Minibinder edits against a trypanosomatid OsmC-like protein

The target is an OsmC-like protein from Trypanosomatidae, possibly a single domain of it.

Target sequence: MDKALEMCSTSHAYDIARQEGIDVRDIKFTTTPEGAVQVMVDAPNATPLQIEQLGNRVQEECPVARMRKTQVSEKQAMKWMRLPDPYDR

Starting binder sequence: SLVEDIVRDVREILRDAGESEEAVERVADFIRDALRDFLREQGRRKLSRRHLLRLVRRIYRGLKNLPPMAFAYILEAIFDHLEEYYRRQ

Here is the predicted structure of the unmutated complex.
């Protein structure tokens, strides 16, 4: 399931980014101890808000991400951030 | 064969999801063709993330009407088989 989530979410994210003119260089997935999925998007021409909106569209359009959203708590939610996000710096 | 092992798993997933035998065989045929094309492009080299993402996109576009759980299980089956096959290479 984790592999399907990452691959499906990544595929949809690249498709949406292409539609919106966002230059995505890489997408990385990290799971927190609580089970949340943090998605770091390397997109030098996008604002943090654009990346959050990208993530919202992925969770609506990717069947795997959409399904997961209905099955997990808010503490386990998928969160989309632009690199360099302040997650560890 | 690798392709037929995957297709067998796909049929089981679809039957468990309640799909008709007609739909099962239609999806099985689609997946077989997609995998044949993927393997032709991939060759015997190290498993390529770019080729996998292209495969995922093709499968998503062709199988939009499946229940999200069935779609997720199909992707996991494909990824597990491909990783094992290319690990041996």
């Amino acid at each position: 399931m984790d592999k399907a989530l990452e691959m499906c979410s990544t595929s949809h994210a690249y498709d949406i980014a292409r539609q919106e003119g966002i230059d995505v260089r890489d997408i990385k997935f990290t799971t927190t101890p609580e089970g949340a999925v943090q998605v770091m998007v390397d997109a030098p021409n996008a604002t943090p808000l654009q990346i959050e909106q990208l993530g919202n569209r992925v969770q609506e359009e990717c069947p795997v991400a959409r399904m997961r959203k209905t099955q997990v708590s808010e503490k386990q939610a998928m969160k989309w951030m632009r690199l360099p996000d302040p997650y560890d710096r | 064969s690798l392709v037929e092992d995957i297709v067998r798993d796909v049929r089981e997933i679809l039957r468990d999801a309640g799909e008709s035998e007609e739909a099962v065989e239609r999806v099985a045929d689609f997946i077989r063709d997609a995998l044949r094309d993927f393997l032709r492009e991939q060759g015997r080299r190290k498993l390529s993330r770019r080729h996998l993402l292209r495969l995922v996109r093709r499968i998503y576009r062709g199988l939009k009407n499946l229940p999200p759980m069935a779609f997720a299980y199909i992707l996991e089956a494909i990824f597990d088989h491909l990783e094992e096959y290319y690990r041996r290479q």

All structures here are computer models, and every binding outcome is a prediction drawn from them rather than a measurement.

Round 1 tries E12R in the binder's first helix, where E12 makes no lasting contact with the target. The edit seems favorable to predicted binding and enters the working design. R12 does not engage the target either, so the contacts leave the gain unexplained.

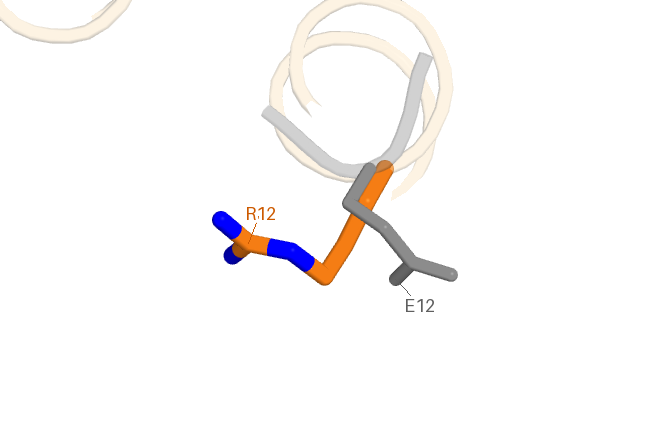
E12R, with no target residue near enough to draw; close-ups show old side chains in gray, new ones in orange and target residues in blue. Here and below, any dashes link polar atoms that lie close in one sampled model; the discussion ignores those that don't recur across predictions.

Round 2 tries F71L in helix 4, where the ring rests against target P63 and V64. With this edit, binding should weaken, and F71 stays. Leucine reaches only P63, and binder R49 loses its salt bridge to target E6, but it is unclear whether either change causes the decline.

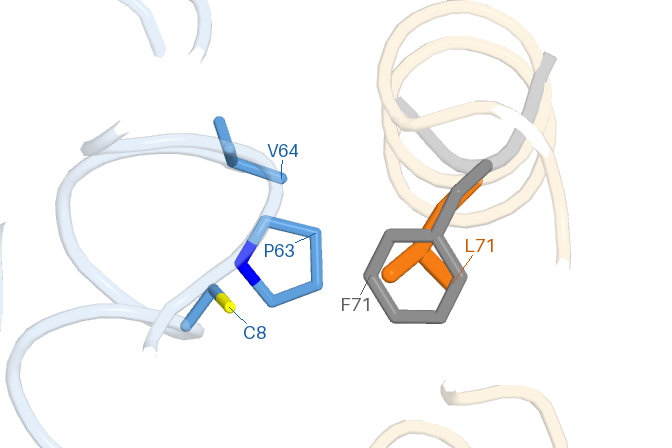
F71L with target C8, P63 and V64.

Round 3 tries R61N/P68N/E76D/E83A. Binder R61 and E83 form salt bridges with target D15 and K3, P68 lies against target P63 and M67, and E76 hydrogen-bonds to the backbone of target M1 through A4. The result is likely a far poorer binder than the working design and is discarded. No reliable bound arrangement emerges, and the blame cannot be assigned to any one edit.

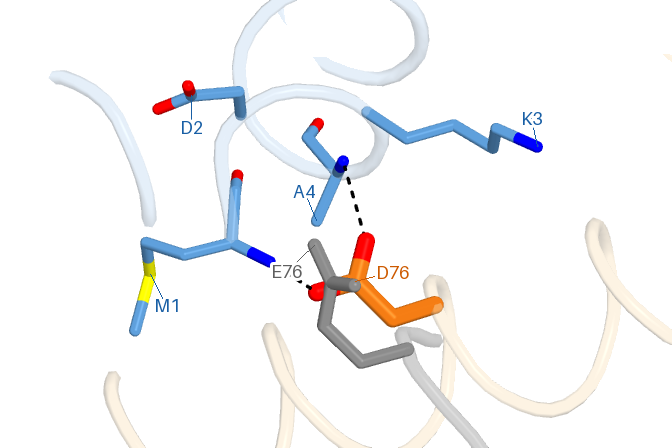
E76D with target M1, D2, K3 and A4.

Round 4 tries V56W in helix 3, where valine touches target M7. Predicted binding drops sharply, so V56 stays. The model cannot place the binder with confidence, perhaps because tryptophan is too large for the space beside the methionine.

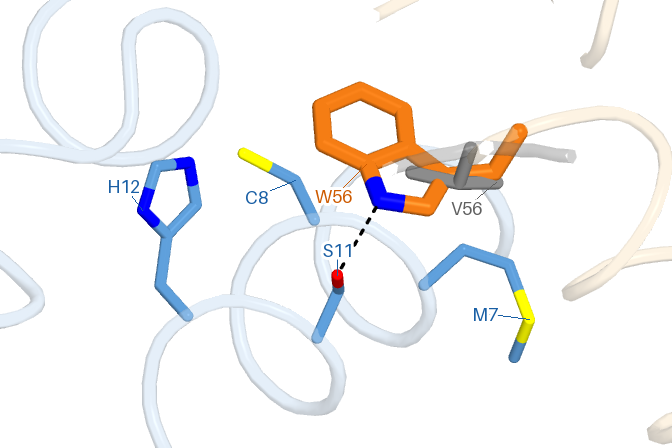
V56W with target M7, C8, S11 and H12.

Round 5 tries L52F, one turn earlier in helix 3 and also against target M7. Introducing it is predicted to lower binding greatly, and L52 is kept. Again the complex is uncertain. Phenylalanine is hydrophobic too, so the trouble is probably the size and shape of its rigid ring.

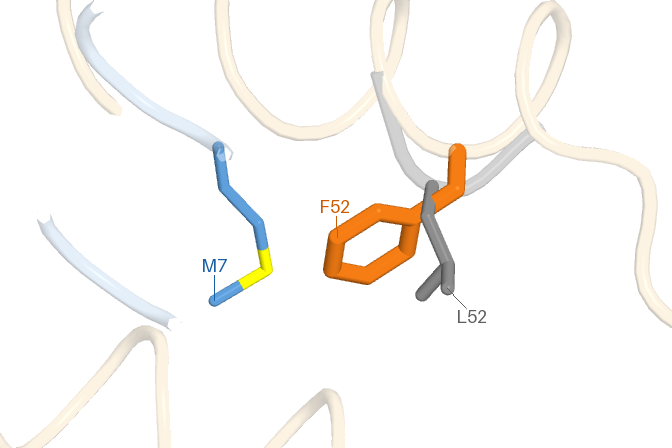
L52F with target M7.

Round 6 tries E76D alone. This helix 4 glutamate hydrogen-bonds to the backbone of target M1 through A4 and lies against M1, K3 and A4. The edit appears unfavorable to predicted binding and is dropped. Aspartate retains only the bond to M1. Backbone NH groups at the start of a helix welcome a carboxylate, and one carbon less probably leaves this one short of most of them.

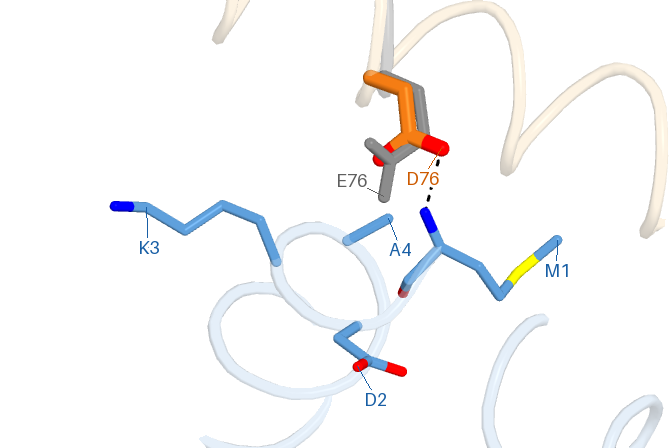
E76D with target M1, D2, K3 and A4.

Round 7 tries P68I at the start of helix 4, where proline sits against target P63 and M67. Binding should weaken greatly, so the edit is not adopted. There is no dependable complex to inspect, but a bulky, branched hydrophobic side chain may fit this spot badly.

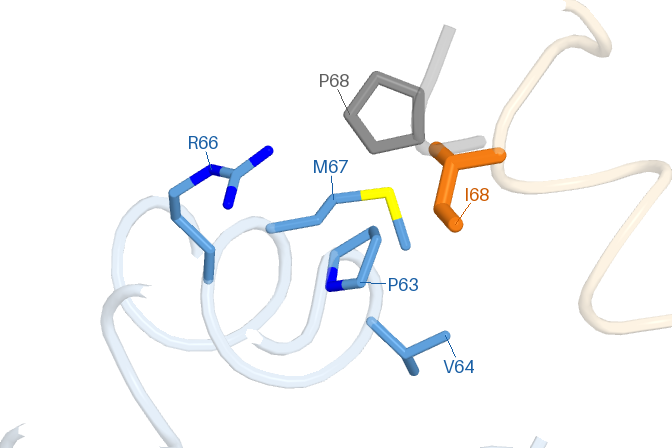
P68I with target P63, V64, R66 and M67.

Round 8 tries R49K in helix 3, where arginine forms a salt bridge with target E6. This is likely a poorer binder than the working design, which keeps R49. Lysine pairs with target D26 instead, and binder F79 loses contact with target A4. Positive charge alone seems insufficient, and arginine's reach and broader hydrogen-bonding group may matter.

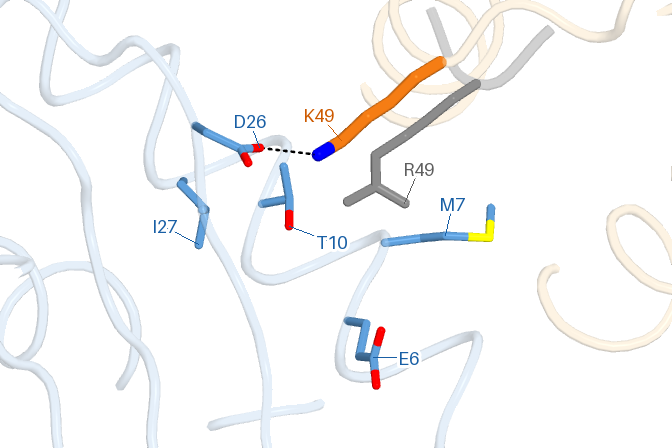
R49K with target E6, M7, T10, D26 and I27.

Round 9 tries E83Q in helix 4, where glutamate forms a salt bridge with target K3. Computed binding drops, and the edit is set aside. Neutral glutamine merely touches K3, while binder R49 switches from target E6 to D26. The lost charge pair may contribute, but its effect cannot be separated from that switch.

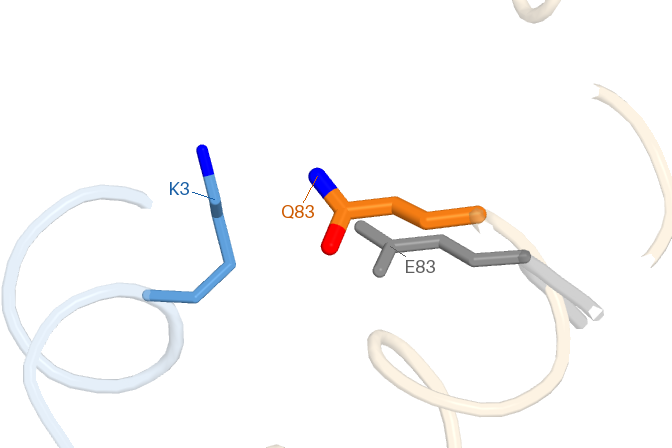
E83Q with target K3.

Round 10 tries E76R, replacing the glutamate bonded to the backbone of the target's first four residues. Introducing it is expected to lower binding, so E76 remains. Arginine touches only M1 and makes none of those bonds, and binder F71 and A72 lose contact with target V64 and M1, respectively. A positive hydrogen-bond donor is probably a poor partner for backbone NH groups, which are donors themselves.

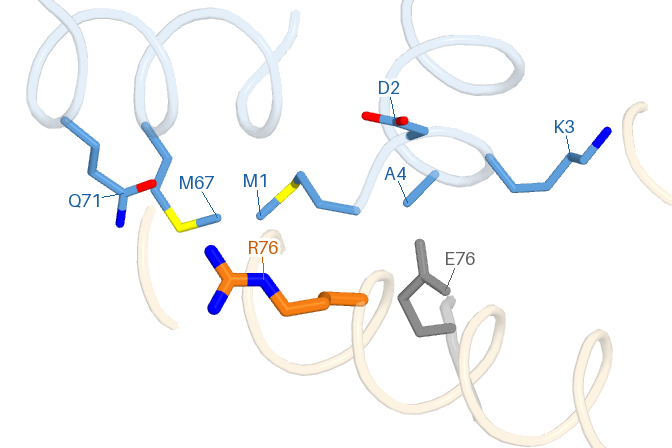
E76R with target M1, D2, K3, A4, M67 and Q71.

Round 11 tries Y60Q in helix 3, where tyrosine hydrogen-bonds to target S11 and D15 and leans on H12. The edit seems unfavorable to predicted binding, and Y60 stays. Glutamine bonds only to H12, and the bridge from binder R49 to target E6 disappears. Tyrosine probably suits this patch by offering both a flat packing surface and a hydroxyl.

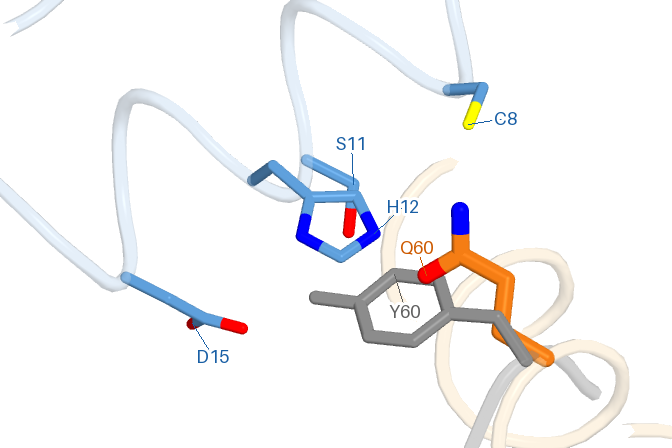
Y60Q with target C8, S11, H12 and D15.

Round 12 tries P68D, replacing the proline beside target P63 and M67. Binding should strengthen, and the edit joins the working design. Aspartate still touches P63 and adds a salt bridge to target R66, while binder A72 picks up target M67. The new charge pair is the likely benefit, apparently outweighing binder E76's loss of backbone bonds to target D2, K3 and A4.

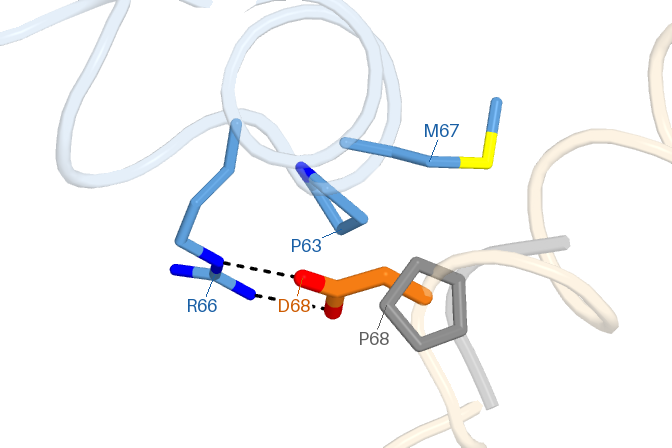
P68D with target P63, R66 and M67.

Round 13 tries F79L in helix 4, where the ring contacts target K3, A4 and M7. This is likely a better binder than the working design and is carried forward. Leucine keeps K3 and M7, and binder E76 regains its packing and backbone bond with target A4. The smaller side chain may let the helices settle together, even though binder E83 loses its salt bridge to K3.

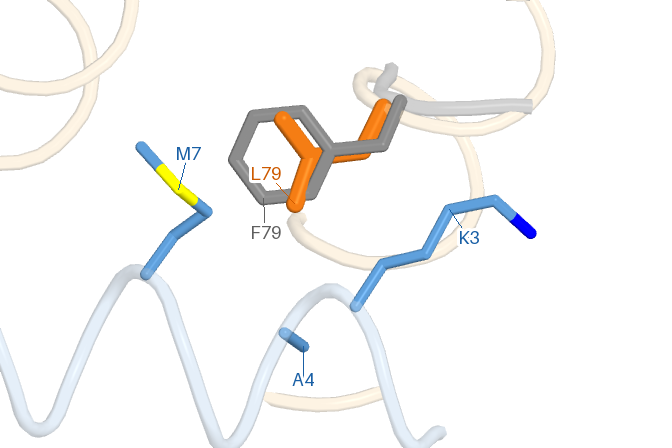
F79L with target K3, A4 and M7.

Round 14 tries D33E in helix 2, at a position with no stable target contact. Predicted binding stays level, and the edit is not kept. Glutamate preserves the charge and also stays clear of the target, so little change is unsurprising.

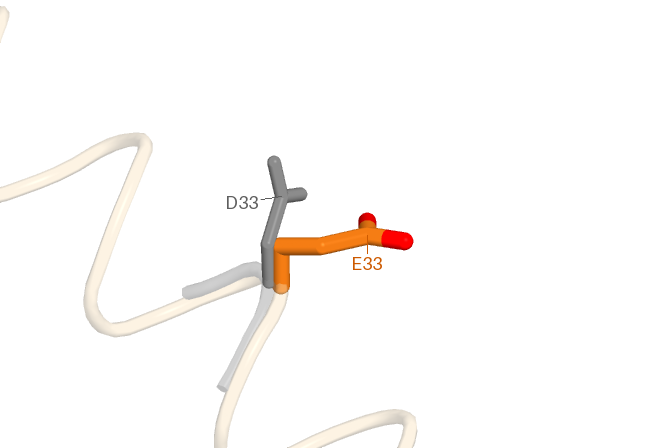
D33E, with no target residue close enough to show.

Round 15 tries L39V, another helix 2 position outside the interface. Introducing it is predicted to leave binding intact, and the working design keeps L39. Valine makes no steady target contact either, and the binder seems to tolerate the smaller side chain.

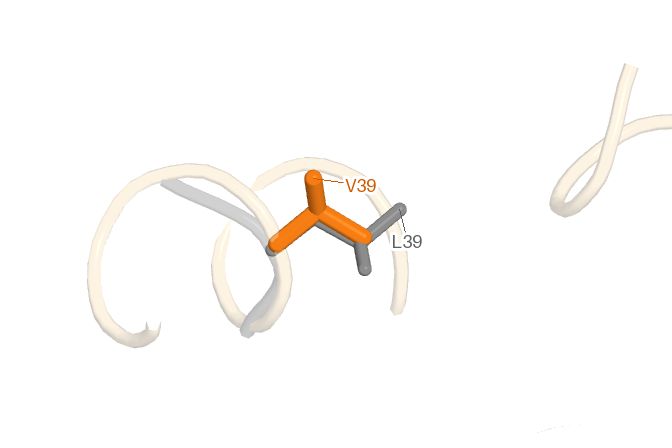
L39V, with no target residue within drawing range.

Round 16 tries R57F in helix 3, where arginine lies against target D15 and forms a salt bridge with it. The edit appears inconsequential for predicted binding, so R57 stays. The ring rests on target S11, H12 and D15, and binder E83 recovers its bridge to target K3. These gains may offset the lost charge pair.

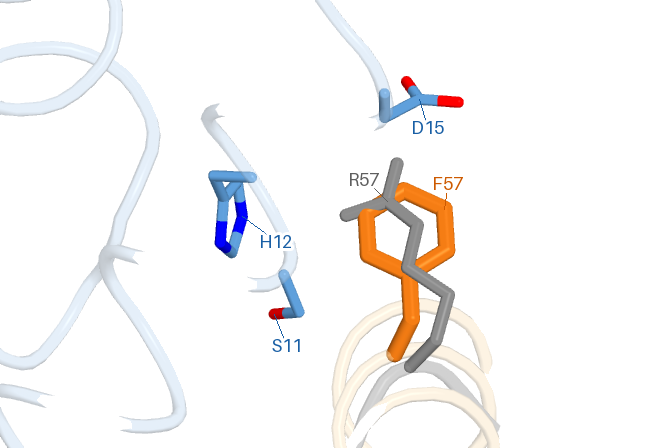
R57F with target S11, H12 and D15.

Round 17 tries V27A/H51R/N65D/E83V. Binder V27 in helix 2, H51 in helix 3 and N65 in a loop have no steady target contacts, while E83 now only touches target K3. With these edits, binding should strengthen, and all four enter the working design. V83 still touches K3 and the other three remain off the interface, so the contacts do not explain the gain and no single edit can be credited.

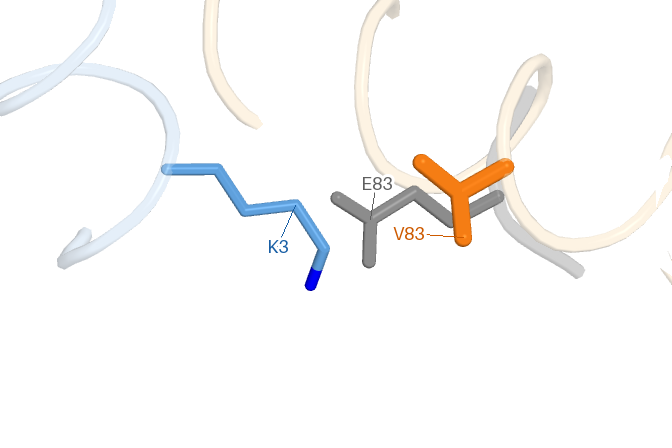
E83V with target K3.

Round 18 tries D68A, replacing the aspartate that touches target P63 and forms a salt bridge with R66. This is likely a poorer binder than the working design, and D68 stays. Alanine keeps P63 but loses R66 entirely, supporting the idea that the charge pair is what makes aspartate useful here.

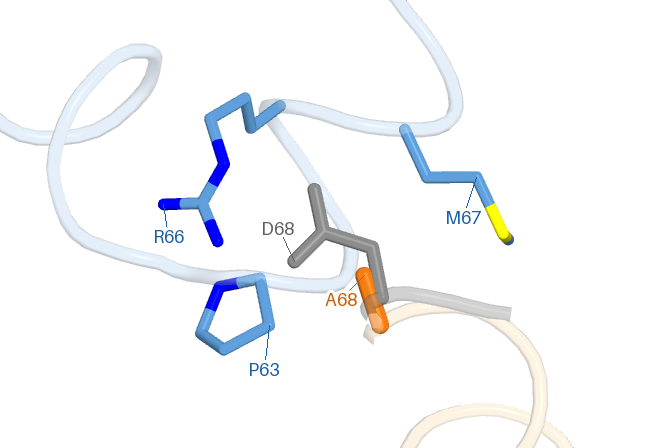
D68A with target P63, R66 and M67.

Round 19 tries F71V, replacing the ring against target P63 and V64. Predicted binding stays level, and F71 is retained. Valine touches only P63, while binder V56 and Y60 gain contact with target C8 and Y60 bonds to target S11, which may compensate. Leucine also lost V64 in round 2 yet fared worse against its own working design, so that contact alone does not decide the outcome.

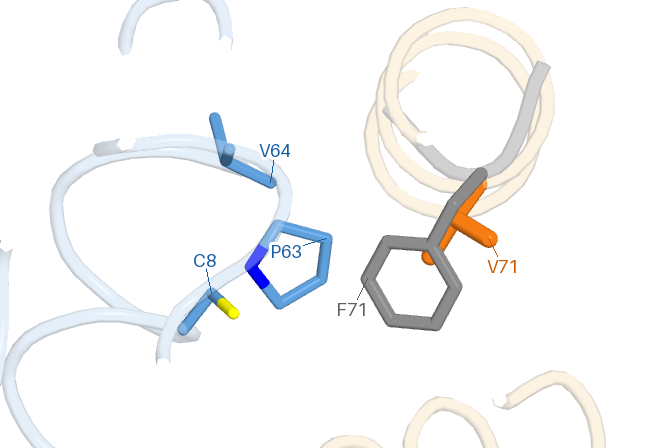
F71V with target C8, P63 and V64.

The best design overall carries E12R/V27A/H51R/N65D/P68D/F79L/E83V. It is predicted to bind far better than the starting binder, with a confidently modeled interface.

Final binder sequence: SLVEDIVRDVRRILRDAGESEEAVERAADFIRDALRDFLREQGRRKLSRRRLLRLVRRIYRGLKDLPDMAFAYILEAILDHLVEYYRRQ

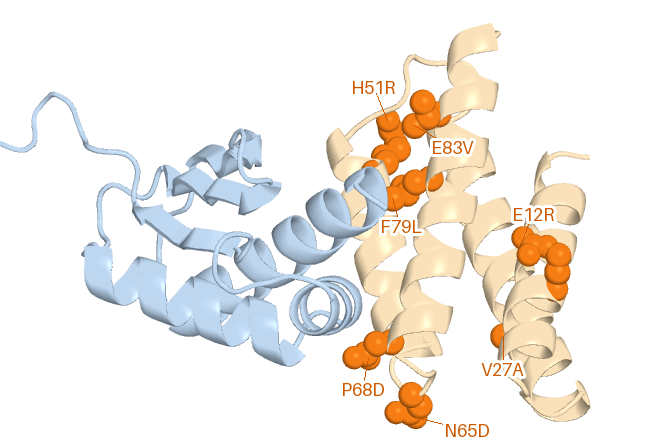
The final complex, with the target in pale blue, the binder in pale orange and side chains that differ from the start as orange spheres.

The predictions favor an interface carried by binder helices 3 and 4. Target M7 is surrounded by aliphatic side chains at binder positions 52, 53, 56 and 79. Large aromatics at 52 or 56 are best avoided, and leucine is preferred to phenylalanine at 79. Binder M69, F71, A72, Y73 and L75 cover target M1, A4, P63, V64 and M67. Of these only 71 is varied, where valine is tolerated and leucine fares worse. Beside target H12, the models prefer tyrosine to glutamine at binder position 60.

Among the charged contacts, the predictions favor glutamate at binder 76 for the target's N-terminal backbone, rather than aspartate or arginine. They favor aspartate at 68 facing target R66, with isoleucine especially poor, and arginine over lysine at 49 facing target E6. Position 57 accepts arginine or phenylalanine near target D15. Position 83 fares worse with glutamine but need not stay acidic in the final design, where binder D80 pairs with target K3.